# A minibinder for ribosomal protein bS20

Our target is small ribosomal subunit protein bS20 from Rickettsia bellii.

Target sequence: MANHSSAKKAARQTVKKTLVNKRRASAIKTFVKKVLHEINQGNKEEANSALVIAQSKIMQGVKKNIIKLNTASRKISKLSKKIKTMN

Starting minibinder: SREIEAIVRALRELIRAARRHLRELEAKYGRRGSNNVDAQRLLIEEAEEALRMGPEELREQAQYVAGMGMSMIERFPVPPELRRAIRELRRRAQ

Predicted starting complex, target first:
Amino acid sequence: MANHSSAKKAARQTVKKTLVNKRRASAIKTFVKKVLHEINQGNKEEANSALVIAQSKIMQGVKKNIIKLNTASRKISKLSKKIKTMN
Amino acid sequence: SREIEAIVRALRELIRAARRHLRELEAKYGRRGSNNVDAQRLLIEEAEEALRMGPEELREQAQYVAGMGMSMIERFPVPPELRRAIRELRRRAQ
Repeated sequence: MANHSSAKKAARQTVKKTLVNKRRASAIKTFVKKVLHEINQGNKEEANSALVIAQSKIMQGVKKNIIKLNTASRKISKLSKKIKTMN
Repeated sequence: SREIEAIVRALRELIRAARRHLRELEAKYGRRGSNNVDAQRLLIEEAEEALRMGPEELREQAQYVAGMGMSMIERFPVPPELRRAIRELRRRAQ
């Protein structure tokens, strides 16, 4: 990819980082929604498996500064408690 | 180092056990549309990624993989071979 000015390169890098972070945020939402869906369906085993995936995506978001650690920890804990109280 | 070599060995054993279990899950649930299959596949992918990293990144990624594995053990049945491999990786990556 040709880069002919630092201002244009900086703009392209900002756009690329913004798009990547939007995809990461979207993935978090998707897998949290899968957990909630399995909870609503009463399928505890599938909800637990979905939570493993959601937790992985959430913690990647923490690593990339998309979500703060305390927020991530509370979100995971709330989902885990909902699953544990199923039945 | 000896510590790095131990982490690499633990990762390789985890991948072997996880692939064996993945084949069982795929036979039971089909290759797609099951969170059980998807979670197992993700564990393998993250462990394989760790093996492609340099020594400084390896420990951190191994800790992440071990954490995912411990989440599995906490939340659903895991075959003994895989459970042992997950716990060994956690021990080595600490």

All structures and effects on binding here are computed rather than measured.

## The polar contacts of helices 2 and 3

We begin with Y29R in binder helix 1 and R75M in helix 3, a pair predicted to be strongly deleterious. The binder's Tyr29 only grazes target Glu45, but its Arg75 lies against Asn48 and Leu51 and hydrogen-bonds to Ser80. Methionine lacks arginine's polar tip, which may matter, although the variant cannot be placed reliably. The start remains our working design.

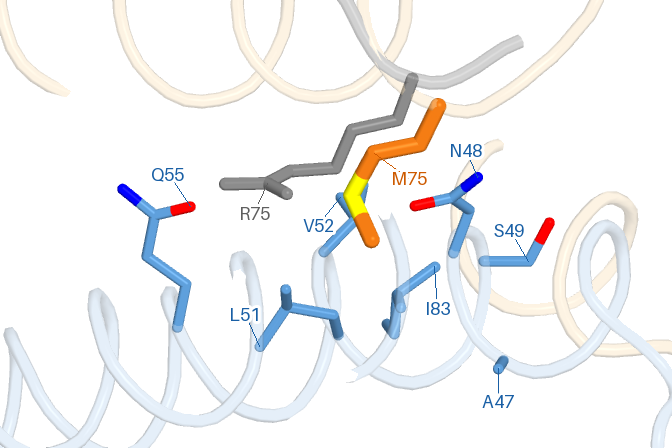
R75M overlaid on the earlier pose near target Asn48, Leu51 and Gln55, with the old side chain gray, the new one orange and target residues blue. Here and below, any dashes link polar atoms that lie close in one sampled model; the text goes by what most predictions agree on, which may be fewer bonds.

Next come N35T in helix 2 and Y64F in helix 3, expected to reduce affinity sharply. The binder's Asn35 hydrogen-bonds to target Glu38 and Glu46, and its Tyr64 to Ser56. No dependable complex emerges; perhaps the shorter, branched threonine cannot reach both glutamates.

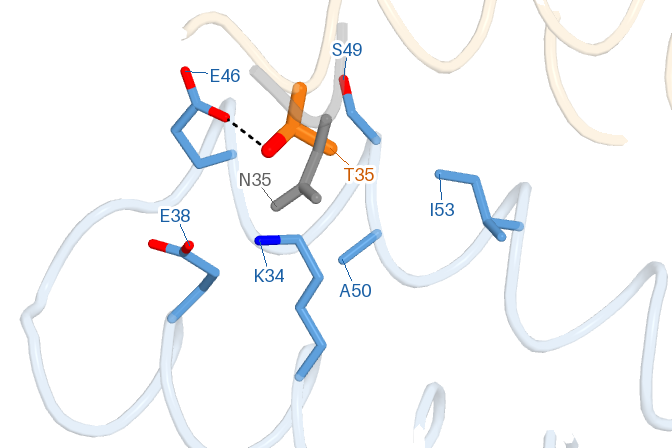
N35T beside target Glu38, Glu46 and Ser49.

Now pair Y64F with E74A, also in helix 3. The prediction is neutral. Phe64 gives up the hydrogen bonds to target Ser56 but still rests against Ser56 and Gln60, and adds Met59. Binder position 74 makes no lasting contact either way. We keep the start, and suspicion for the previous result falls on N35T.

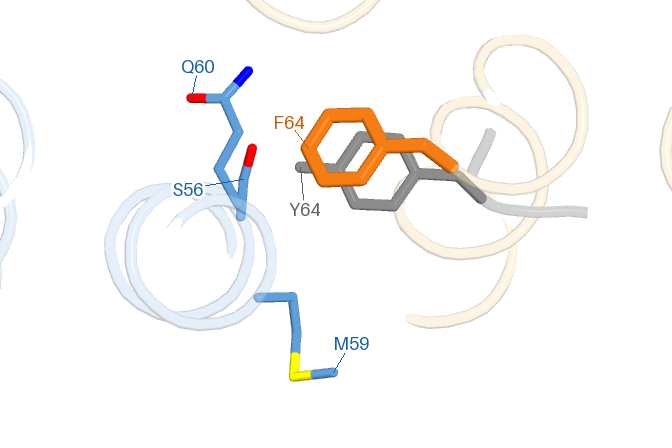
Y64F with target Ser56, Met59 and Gln60.

What about A39I in helix 2 with E60D in helix 3? We get a large predicted loss of affinity. The binder's Ala39 sits against target Val52 and Ile53, while its Glu60 just brushes Lys63. Isoleucine may be too bulky here, though we have no trustworthy arrangement to inspect.

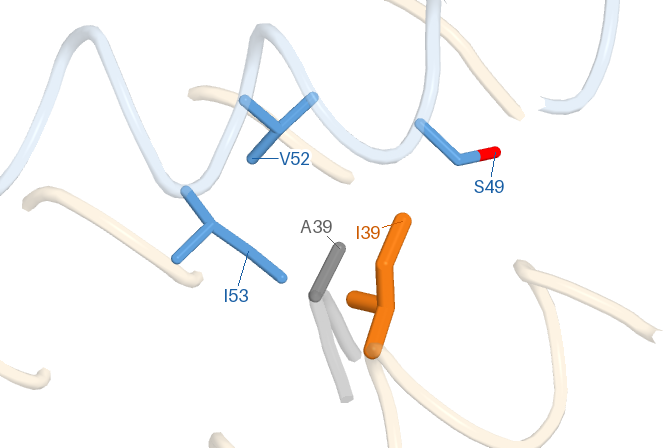
A39I facing target Ser49, Val52 and Ile53.

Two tyrosines, D38Y in helix 2 and Q61Y in helix 3, are predicted to be highly deleterious. The original residues are peripheral: Asp38 skims target Lys34 and Ile53, and Gln61 skims Lys63. The variant's placement is uncertain, and such faint contacts do not explain the loss.

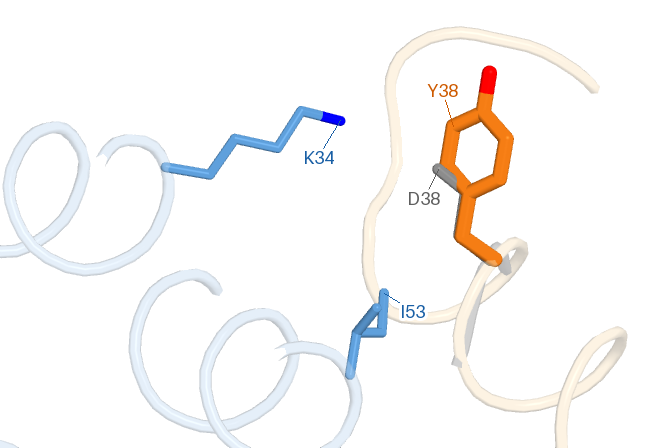
D38Y laid onto the earlier pose, near target Lys34 and Ile53.

With N35Q and the helix 3 change M68Y, affinity is expected to fall steeply. Met68 hardly meets target Val52 and Ser56, and the new design finds no convincing fit. Glutamine keeps the amide of Asn35, but its extra carbon could misplace the hydrogen bonds. The tyrosine could also crowd the interface.

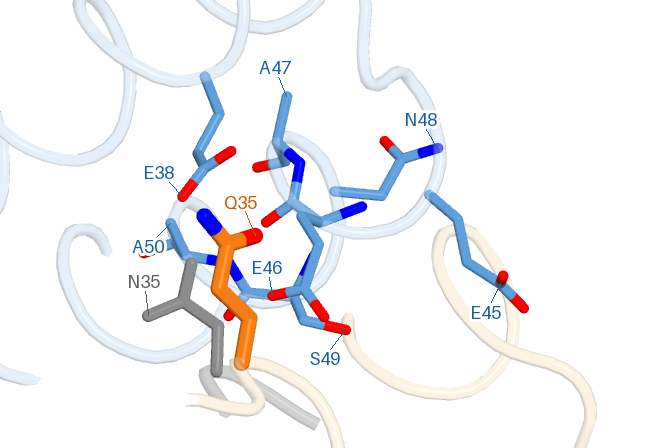
N35Q superimposed on the earlier pose, near target Glu38, Glu46 and Ser49.

Then we have V8I in helix 1 with N35A, predicted to be severely deleterious. Val8 has no persistent target contact, whereas alanine at 35 removes the amide serving target Glu38 and Glu46. That deletion is the likelier cause, although the new contacts are unresolved.

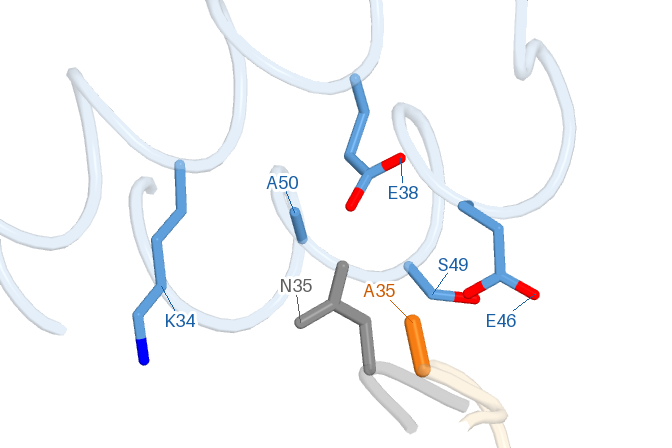
N35A with target Glu38, Glu46 and Ala50.

Consider N36I in helix 2 together with Y64F. This design is expected to enhance affinity greatly. Position 36 trades a hydrogen bond to target Ser49 for light contact with Glu46 and Ser49, and Phe64 again reaches Met59. Elsewhere, the binder's Gln61 gains a hydrogen bond to Lys63, and its Met68 settles against Ser56. Since Y64F looks neutral alongside E74A, Ile36 may be the difference, perhaps being easier to shield from water than an amide, but it is never tested alone. Both changes enter the working design.

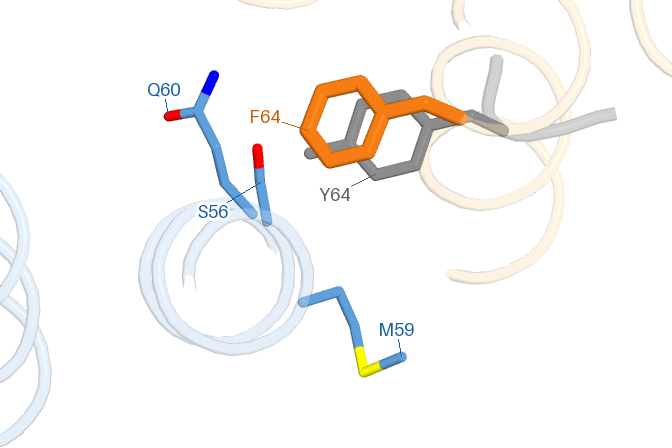
Y64F against target Ser56, Met59 and Gln60.

## Helix 3 and the loop before helix 2

On this background, F64S with R75Q is predicted to be very deleterious. Serine removes the ring that covers target Ser56, Met59 and Gln60. Glutamine is shorter than Arg75, which here hydrogen-bonds to target Gln55 and Ser80. Either loss could explain why no clear binding mode appears.

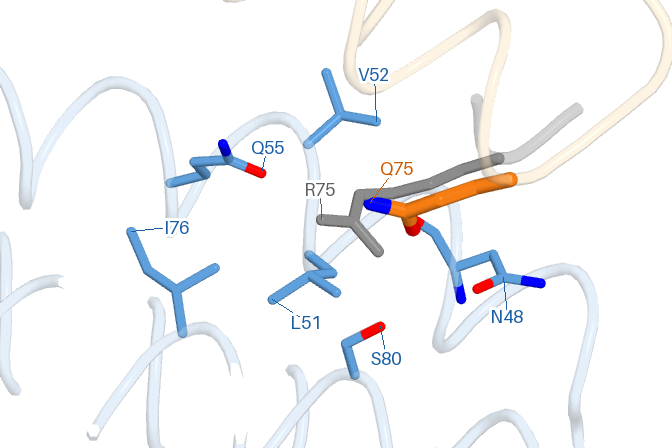
R75Q among target Asn48, Leu51, Gln55 and Ser80.

The loop change R32T, combined with M68I, is predicted to be beneficial. Position 32 has no stable target contact before or after, and Ile68 meets target Ser56 as methionine does. The differences lie elsewhere: binder Ser34 gains a hydrogen bond to target Glu46, and Ile36 nestles against target Glu45 and Glu46, while the Gln61 bond and Phe64's contact with Met59 lapse. This suggests a small reseating, and we carry both changes forward.

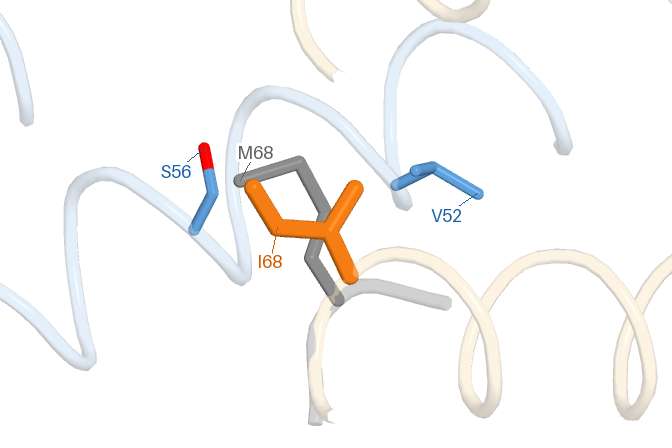
M68I beside target Val52 and Ser56.

Take S34N, in the same loop, with E60Q. Together they are expected to reduce affinity substantially. Yet Asn34 preserves the hydrogen bond to target Glu46, and Gln60 stays against target Lys63. The cost may be indirect: binder Asn35 loses its bond to Glu38, Ile36 its contact with Glu46, and Ser71 its contact with Val52. Removing a negative charge beside a lysine could also contribute.

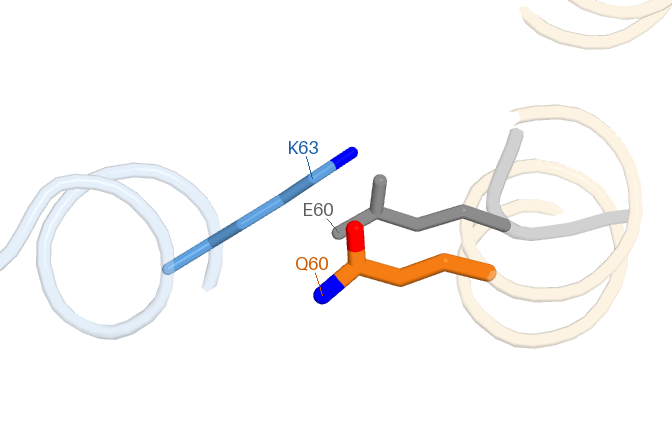
E60Q next to target Lys63.

For F64Y with R75A, the prediction is strongly deleterious, and the complex is poorly defined. Tyrosine at 64 is accommodated in the starting design, so we suspect the alanine, which can neither lie along target Leu51 as arginine does nor reach Gln55 and Ser80.

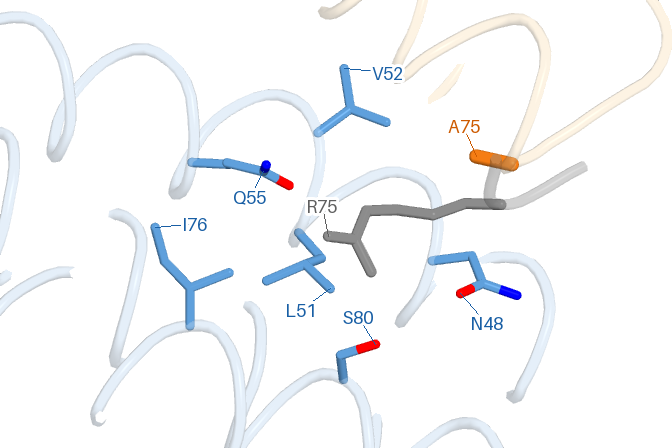
R75A with target Leu51, Gln55 and Ser80.

## Helix 2 and the loop after helix 3

We turn to L42N in helix 2 and F76M in the loop, which are expected to enhance affinity. Position 42 exchanges a nonpolar contact with target Ile53 for a hydrogen bond to Ser56. Met76 keeps the phenylalanine's contacts with target Ser49 and Val52 but releases Asn48. Binder Gln61 and Phe64 regain Lys63 and Met59, while some contacts, including the Ser34 bond, disappear. The new hydrogen bond and methionine's flexibility may each help, and both changes join the working design.

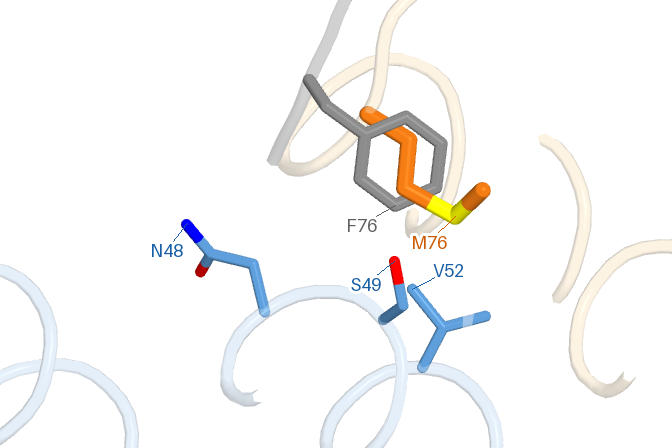
F76M near target Asn48, Ser49 and Val52.

A39S and E46W, both in binder helix 2, bring a steep drop in predicted affinity. Serine puts a hydroxyl where Ala39 meets the nonpolar target residues Val52 and Ile53. Tryptophan adds bulk where the binder's Glu46 only grazes target Gln60. Without a reliable structure, either remains a plausible cause.

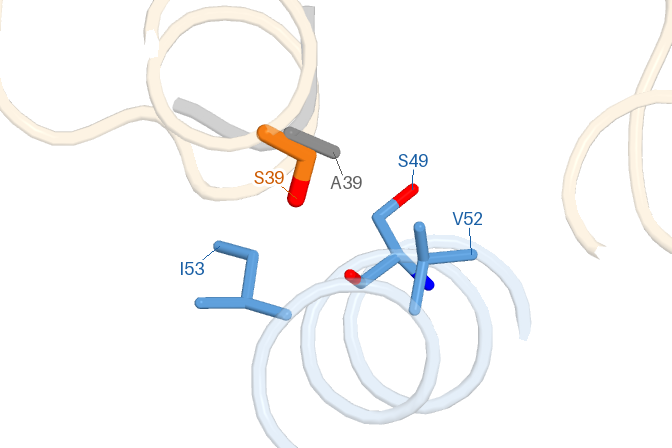
A39S overlaid on the earlier pose, facing target Val52 and Ile53.

How about two valines, I36V and M76V? They are predicted to be neutral. Val36 retains target Glu45 and Ser49 but loses Glu46, and position 76 moves from Ser49 and Val52 to Asn48. New contacts from binder Tyr29, Ser34 and Asn35 may compensate. The working design is unchanged.

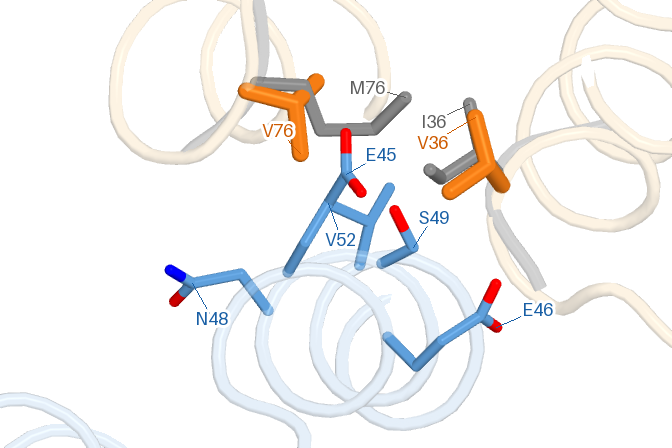
I36V and M76V with target Glu45, Glu46, Asn48, Ser49 and Val52.

Combining N35D with E46F is expected to reduce affinity greatly. Asp35 leaves target Glu38 and Glu46 for contact with Ile53 and a salt bridge to Lys57. Binder Phe46 reaches target Met59 and Val62, the binder shifts, and Ile36 loses its contacts. Repulsion between aspartate and the target's glutamates is a reasonable explanation, though phenylalanine may also encourage the move.

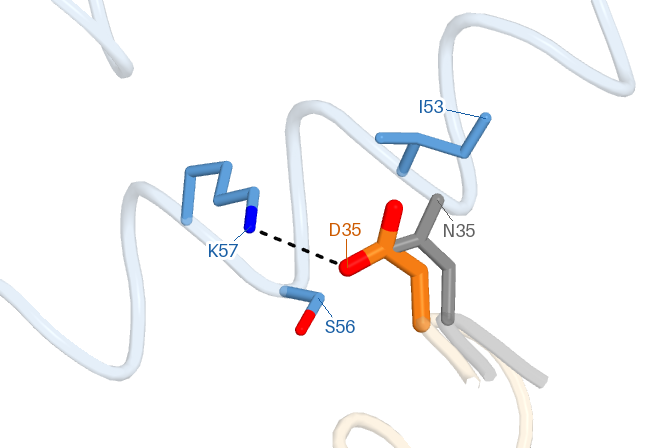
N35D near target Ile53, Ser56 and Lys57, with the old binder laid onto the new pose.

## The whole interface

The best design of the series carries R32T, N36I, L42N, Y64F, M68I and F76M. Its interface is modelled with confidence, and its predicted affinity is far above that of the start.

Its sequence: SREIEAIVRALRELIRAARRHLRELEAKYGRTGSNIVDAQRNLIEEAEEALRMGPEELREQAQFVAGIGMSMIERMPVPPELRRAIRELRRRAQ

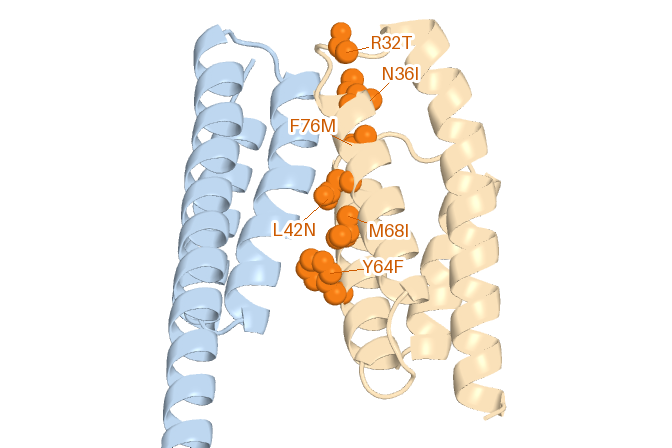
The final complex, with the target pale blue, the binder pale orange and side chains that differ from the start as orange spheres.

So what does this target want? On binder helix 2, the predictions favor asparagine at 35, a neutral hydrogen-bond donor for target Glu38 and Glu46. They favor a branched nonpolar residue at 36, a small alanine at 39 against target Val52 and Ile53, and asparagine at 42 to reach Ser56.

On helix 3 and its following loop, they favor an aromatic ring at 64 over target Ser56, Met59 and Gln60, isoleucine at 68, arginine at 75 reaching Gln55 and Ser80, and a nonpolar residue at 76. Binder Glu60 and Gln61 are best retained beside target Lys63.

The predictions argue against replacing the binder's Asn35 or Arg75, enlarging Ala39, or removing the ring at 64. Because the changes come in pairs, each of these single-position preferences remains an inference.